Side-chain changes in a nanobody against a Streptomyces response regulator

The target is a Streptomyces response regulator transcription factor, possibly a single domain of it: MTAPARVGPSPSGGGPAVSLSPRQSEVLQHAANGLTIPETAHTMHLAVSTVHYHQQVILTALRARNMANAVLLACQAGVLDGRPRRHGDHAGFAAHVYRGEEPCEVCWVGERAYRAKRREARKVNAA

The starting binder is a nanobody, numbered sequentially rather than by an antibody scheme: EVQLVESGGGLVQAGESLRLSCAASGSLTAILRMGWYRQPPGKQREGVAAIIISGKIEYAESVKGRFAISKANAKNTVYLQMNSLRPEDTAVYYCKVHDVRGPYWGQGTQVTVSS

Predicted complex (target, then binder):
Amino acid sequence: MTAPARVGPSPSGGGPAVSLSPRQSEVLQHAANGLTIPETAHTMHLAVSTVHYHQQVILTALRARNMANAVLLACQAGVLDGRPRRHGDHAGFAAHVYRGEEPCEVCWVGERAYRAKRREARKVNAA
Amino acid sequence: EVQLVESGGGLVQAGESLRLSCAASGSLTAILRMGWYRQPPGKQREGVAAIIISGKIEYAESVKGRFAISKANAKNTVYLQMNSLRPEDTAVYYCKVHDVRGPYWGQGTQVTVSS
Repeated sequence: MTAPARVGPSPSGGGPAVSLSPRQSEVLQHAANGLTIPETAHTMHLAVSTVHYHQQVILTALRARNMANAVLLACQAGVLDGRPRRHGDHAGFAAHVYRGEEPCEVCWVGERAYRAKRREARKVNAA
Repeated sequence: EVQLVESGGGLVQAGESLRLSCAASGSLTAILRMGWYRQPPGKQREGVAAIIISGKIEYAESVKGRFAISKANAKNTVYLQMNSLRPEDTAVYYCKVHDVRGPYWGQGTQVTVSS
């Protein structure tokens, strides 16, 4: 059910609150963590079209222009986890380690790639 | 153009209960987060309880089990039931509603808990 702003003043007994489903809240959190639609779909075991649909619902509910804007609004309101959870790169791997938790597979892939780039850079510098 | 009005504060003895209300006047677009903050005498404002757009409810550790936040969607009203009040709960209590167009704060209502 939508916010009352689209048809003059809300009736005093009226407008139902906008809410997000648990899946929609999860899609929003993945976007905040930097996952693409295909990455989100893979992580959630959903079709890409289903993630796209959930993102459109989020955009409508928040009156956001795009998912970056939706993430900004949610972050400003304190709706997301208090610490951004990065995945798929060195920063995401380090965040897992800092929190004392097992890095997820995506973060391990990113960390292995990061370490490989560092090893390659050392070889070039040694020439 | 959006105004929040708190009510229900007052002076009570330790162990008693109060119920705060916060009613929004004007048009809100989409509420991301709504809840209560408090500012004890001489201290910084701190979060007390909130409901976020997913329906998740958050409490400060110091009030869990004693305070309950709820809302009446049809009235754009949020409530704070405060049970088993203690002198350290003495503060000005502020309603905050974070709509997509920005946050709104109430003017505050005083709660005083005497021994």

Nothing here is measured in a lab: the structures are predicted, and each effect is judged from a model's scoring of the interface.

The first variant, Val100Ala in the binder's CDR3 loop, is disfavored by the calculation. Val100 rests against target Leu62, and with alanine the model cannot place the binder reliably. Removing two methyl groups probably leaves the side chain too short to cover that leucine.

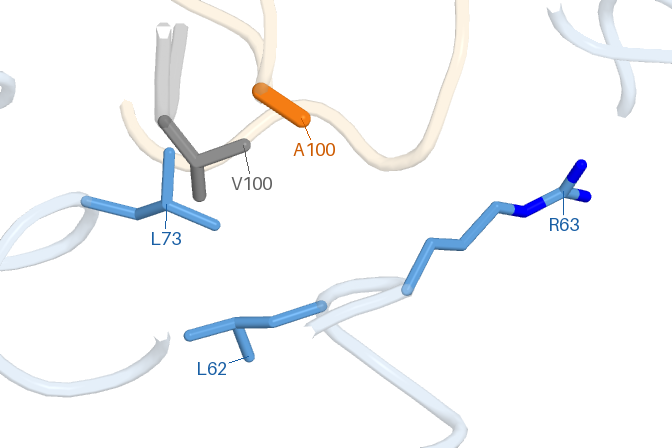
Val100Ala is shown with the old side chain in gray, the new one in orange, and target Leu62, Arg63 and Leu73 in blue. In every panel, a dashed line is a polar contact in that particular model; a bond that most other predictions lack is treated as absent in the text.

Thr29Trp/Ala30Ile, in CDR1, is predicted to impair binding. In the starting binder, Thr29 lies against target Arg63 and Ala30 against target Val18. Enlarging both leaves the complex uncertain, perhaps through crowding, though neither change can be blamed alone.

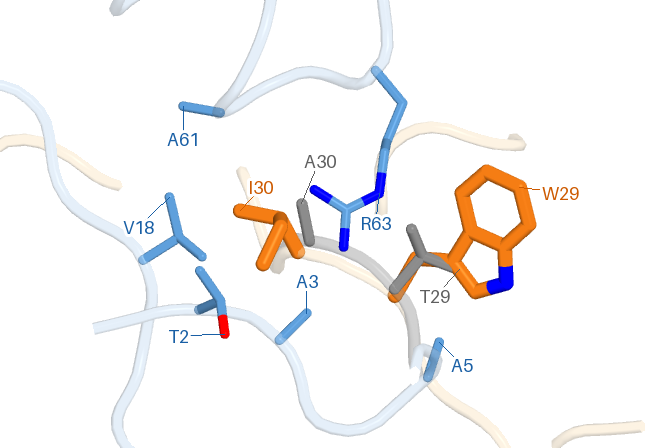
Thr29Trp/Ala30Ile is laid onto the earlier pose, near target Val18, Ala61 and Arg63.

Ile52Val, in CDR2, is predicted to be tolerated, with no real gain or loss. The binder shifts, but valine touches target Val79 just as isoleucine does, so either branched hydrophobic residue seems to serve. The starting sequence remains the working design.

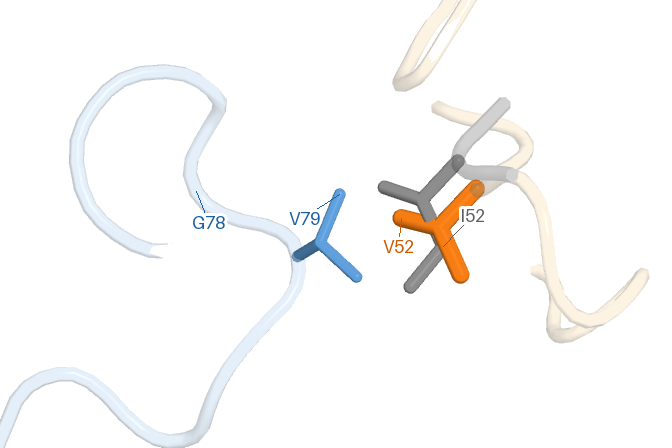
Ile52Val is shown beside target Gly78 and Val79.

With Ser54Ala, also in CDR2, predicted affinity decreases. Ser54 only grazes target Leu20 and Ser25, yet removing its hydroxyl leaves no dependable model of the complex. Such faint contacts do not explain the result.

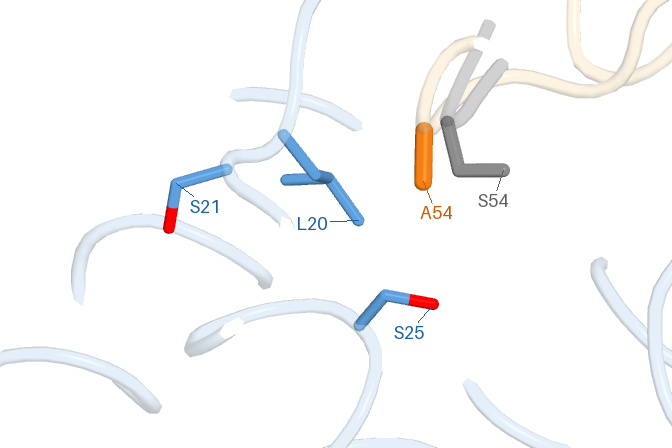
Ser54Ala appears with target Leu20, Ser21 and Ser25.

Ala30Phe, in CDR1, is inferior by the score. A methyl group touching target Val18 becomes a large aromatic ring, and the binder's placement grows uncertain. Room at this position may be limited.

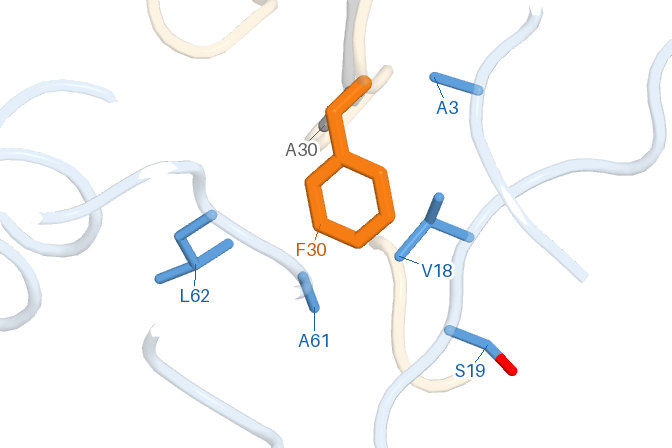
Ala30Phe is overlaid on the earlier pose, with target Val18, Ala61 and Leu62.

The calculation disfavors Thr29Phe/Ile57Leu, which alters CDR1 and CDR2 together. Binder Thr29 contacts target Arg63, whereas Ile57 has no lasting partner on the target. That makes position 29 the likelier cause, but the changes are not separated and the variant gives no trustworthy structure to inspect.

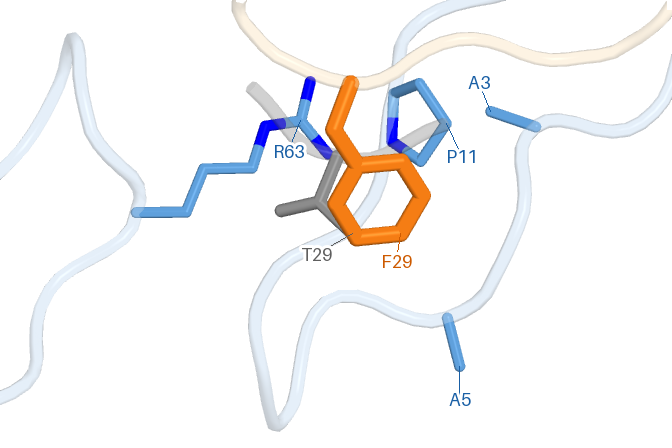
Thr29Phe is shown near target Pro11 and Arg63.

Thr29Asp/Ala30Thr, in CDR1, is predicted to improve binding. The binder shifts, and Asp29 keeps the contact with target Arg63 while adding a salt bridge to its positively charged side chain. Thr30 still touches target Val18 and also forms a hydrogen bond to the backbone of target Ala61. Threonine suits such a mixed spot because it offers both a methyl and a hydroxyl group. Either change or both may account for the gain, and both enter the working design.

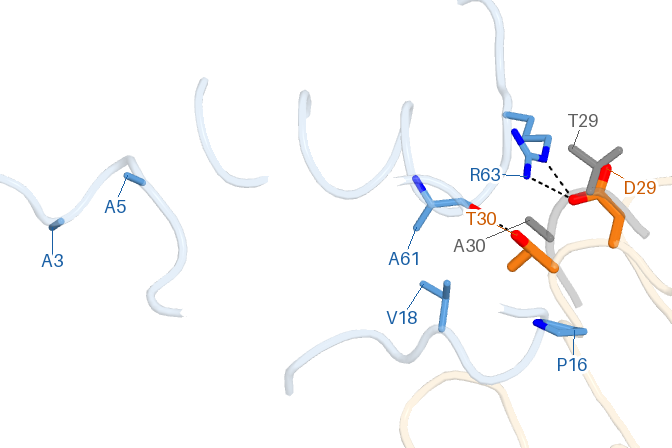
Thr29Asp/Ala30Thr appears with target Pro16, Val18, Ala61 and Arg63.

Arg33Val, in CDR1, is predicted to be severely damaging. Binder Arg33 makes a hydrogen bond to the backbone of target Gly78. Valine has neither the reach nor a side-chain donor, which may be why the model finds no convincing arrangement.

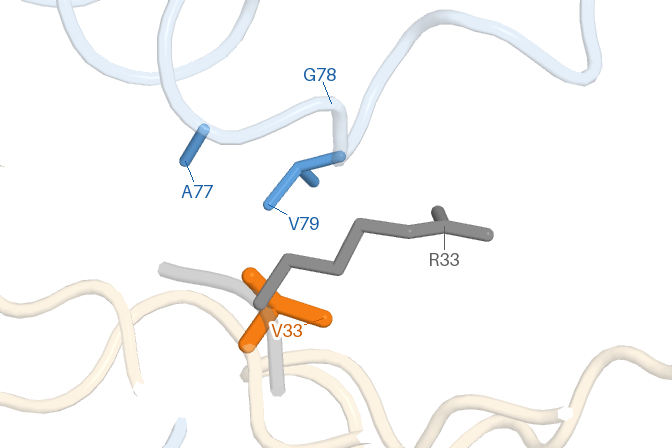
Arg33Val is shown beside target Ala77, Gly78 and Val79.

Predicted affinity decreases with the CDR1 pair Leu28Ile/Asp29Thr. Binder position 28 has no consistent target contact with either residue. Thr29 still leans on target Arg63 but cannot form the salt bridge, and a contact gained between binder Ile53 and target Val18 does not compensate. This suggests that the charge at position 29 matters, although Leu28Ile could also affect the loop.

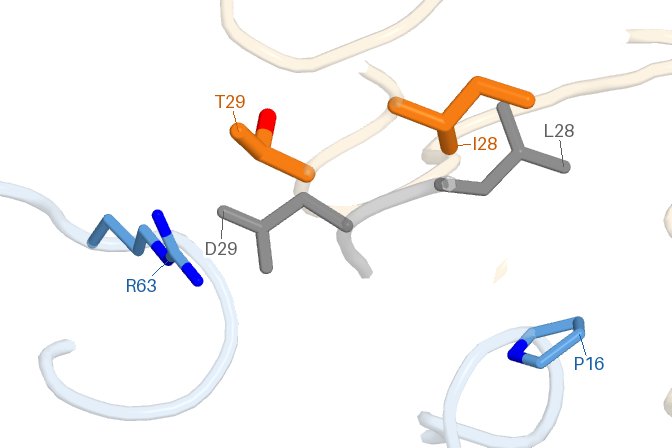
Leu28Ile/Asp29Thr appears with target Pro16 and Arg63.

Ile53Leu, in CDR2, is strongly disfavored by the calculation. Ile53 lies against target Ser19 and Leu20, and its backbone is hydrogen bonded to that of Leu20. With leucine, the binder has no well-defined placement. The two residues are equal in size but branch at different carbons, so shape probably matters: isoleucine's branch near the backbone may support the main-chain pairing.

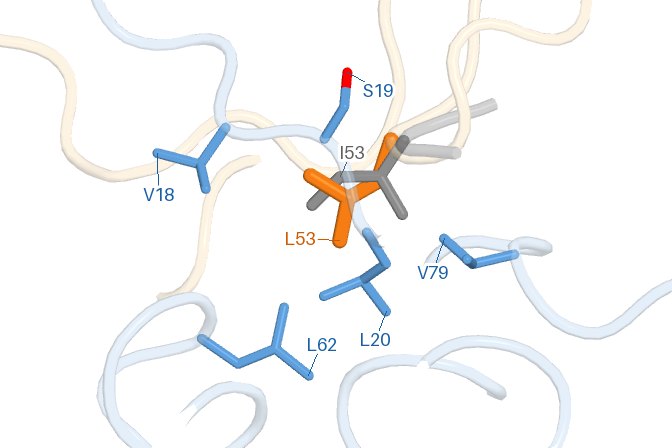
Ile53Leu is shown among target Val18, Ser19, Leu20 and Val79.

Asp29Thr/Val100Ser, spanning CDR1 and CDR3, is far inferior by the score. Thr29 again touches target Arg63 without a salt bridge, while the small, polar Ser100 merely brushes target Leu62 and Leu73 in place of valine's packing against Leu62. Given the earlier variants at these positions, both losses plausibly contribute.

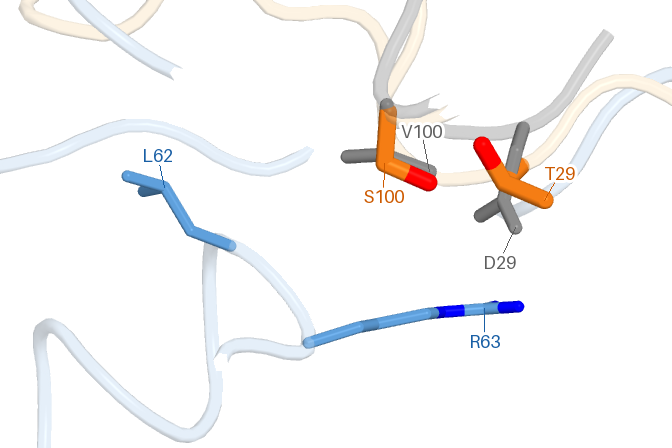
Asp29Thr/Val100Ser appears with target Leu62 and Arg63.

Leu32Asn, in CDR1, is predicted to impair binding greatly. Leu32 sits in a hydrophobic patch formed by target Leu62, Leu73, Ala77 and Val79, and the asparagine variant cannot be positioned with confidence. Burying an amide there would probably cost its hydrogen bonds to water and offer little in return.

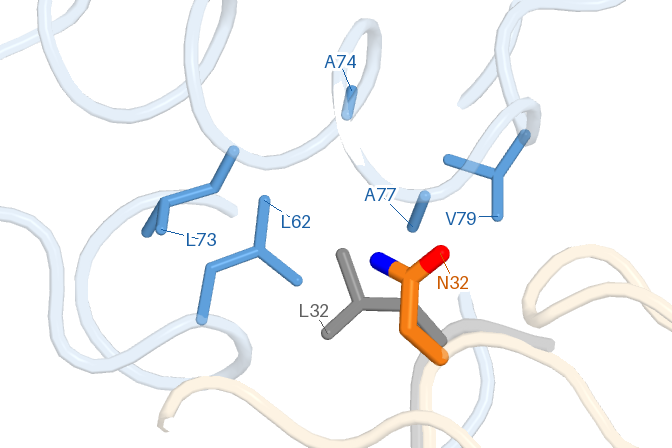
Leu32Asn is laid onto the earlier pose, among target Leu62, Leu73, Ala77 and Val79.

With Arg33Trp, in CDR1, predicted affinity decreases sharply. No reliable complex emerges to show what replaces arginine's hydrogen bond to target Gly78. Since both a small valine and a large tryptophan fare badly, the position seems to need a long, flexible or positively charged side chain.

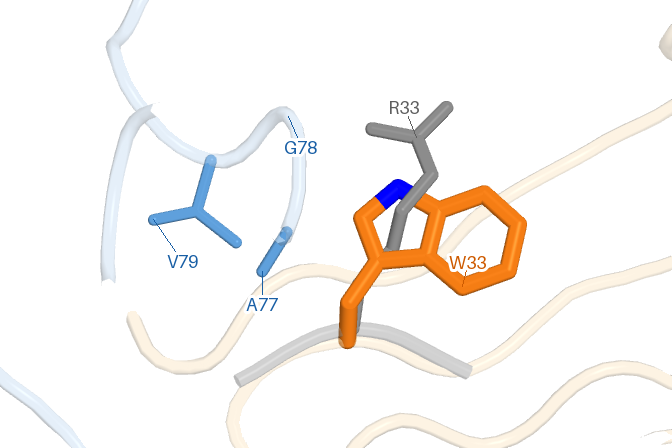
Arg33Trp is overlaid on the earlier pose, beside target Ala77, Gly78 and Val79.

Asp29Phe/Ile57Leu, in CDR1 and CDR2, is predicted to be damaging. Phe29 keeps contact with target Arg63 but gives up the salt bridge, and binder position 57 has no steady target partner before or after. Aromatic rings can stack against arginine, but here that appears a poor substitute for an opposite charge, provided Ile57Leu has little effect.

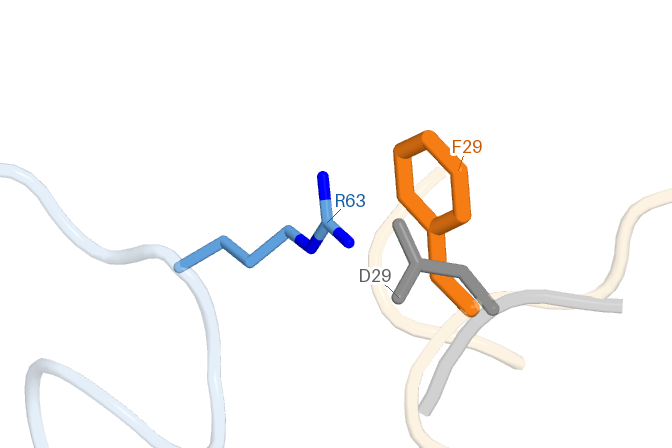
Asp29Phe is shown with target Arg63.

Ser54Trp, in CDR2, is favored by the calculation. Where serine only skims target Leu20 and Ser25, tryptophan spreads across target Leu20, Ser21, Ser25, Leu28 and Val79. Binder Arg33 also gains a contact with target Val79. The broad indole ring likely covers a partly hydrophobic surface that serine and alanine are too small to fill. Trp54 joins Asp29 and Thr30 in the working design.

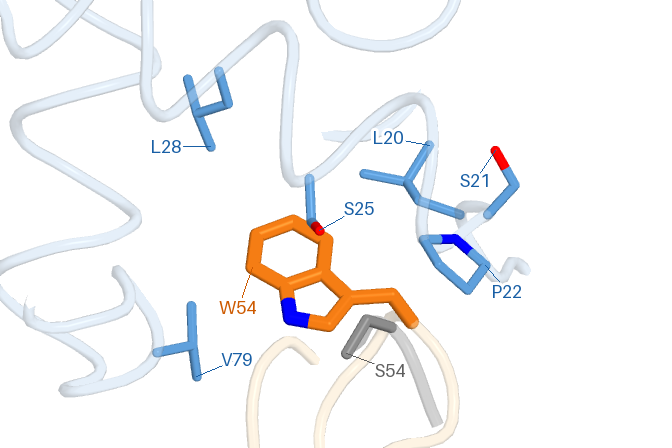
Ser54Trp appears among target Leu20, Ser21, Ser25, Leu28 and Val79.

Arg33Lys, in CDR1, leaves predicted affinity essentially unchanged. Lysine keeps the contact with target Val79 but loses the hydrogen bond to target Gly78. That bond thus seems dispensable, at least with Trp54 present, and length or positive charge may better explain why valine and tryptophan fare so differently from lysine. The working design keeps Arg33.

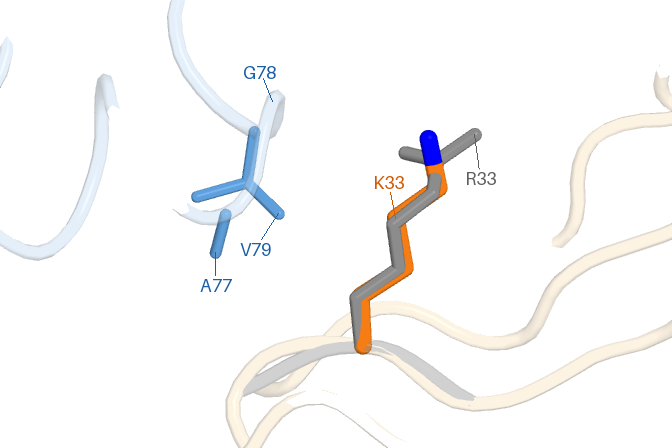
Arg33Lys is shown with the old binder laid onto the new pose, beside target Ala77, Gly78 and Val79.

Gly55Asn, in CDR2, is predicted to be advantageous. Glycine has no stable target contact, and asparagine only lightly meets target Ser19. Elsewhere, binder Asp29 and Thr30 gain hydrogen bonds to the backbone of target Gly15, while Trp54 loses its contact with target Ser21. Asparagine's own contact hardly explains the gain, which may come indirectly from how the loops settle. The change is kept.

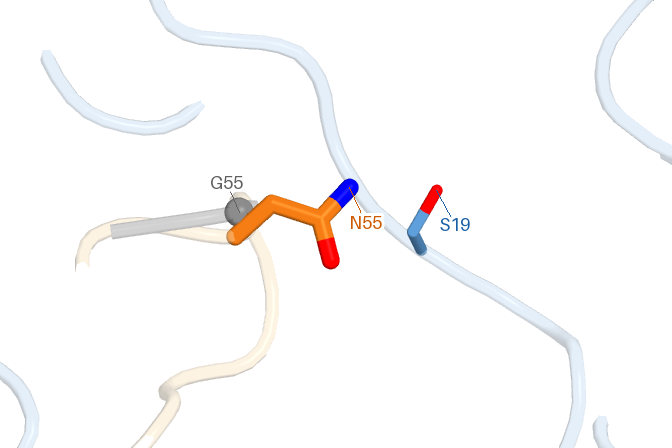
Gly55Asn is shown next to target Ser19.

The best design overall carries Thr29Asp/Ala30Thr/Ser54Trp/Gly55Asn. It is far superior to the start by the score, and its interface is predicted with confidence. Its sequence is: EVQLVESGGGLVQAGESLRLSCAASGSLDTILRMGWYRQPPGKQREGVAAIIIWNKIEYAESVKGRFAISKANAKNTVYLQMNSLRPEDTAVYYCKVHDVRGPYWGQGTQVTVSS

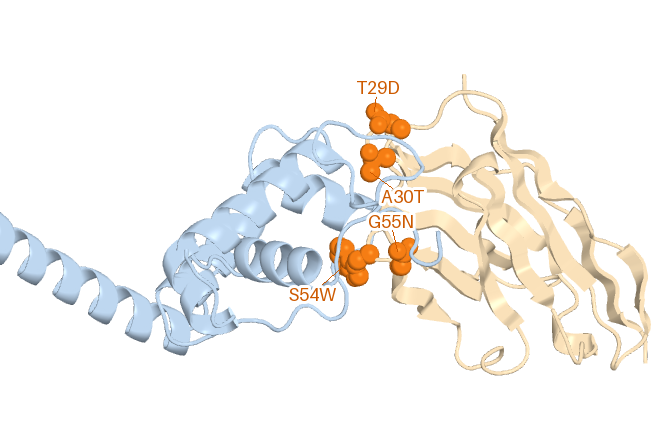
The final complex is shown with the target in pale blue, the binder in pale orange, and side chains that differ from the start as orange spheres.

Against this target, the predictions favor a hydrophobic core of well-matched shapes. Binder Leu32 covers the patch around target Leu62, Ala77 and Val79, and Val100 adds to the cover on Leu62. Ile53 pairs its backbone with target Leu20, isoleucine or valine at position 52 meets target Val79, and the large ring of Trp54 spans target Leu20, Ser25 and Val79. Binder Ile31, Asn73, Asn76 and His98 also touch the target, but their preferences are untested.

Around that core, the predictions favor a negative charge at binder position 29 facing target Arg63, together with a compact hydrogen-bonding threonine at 30. They also favor a long, positively charged arginine or lysine at 33, and asparagine over glycine at 55. They argue against a polar replacement for Leu32, a smaller side chain at 100, leucine at 53, alanine at 54, valine or tryptophan at 33, and aromatic bulk at 30 and probably at 29.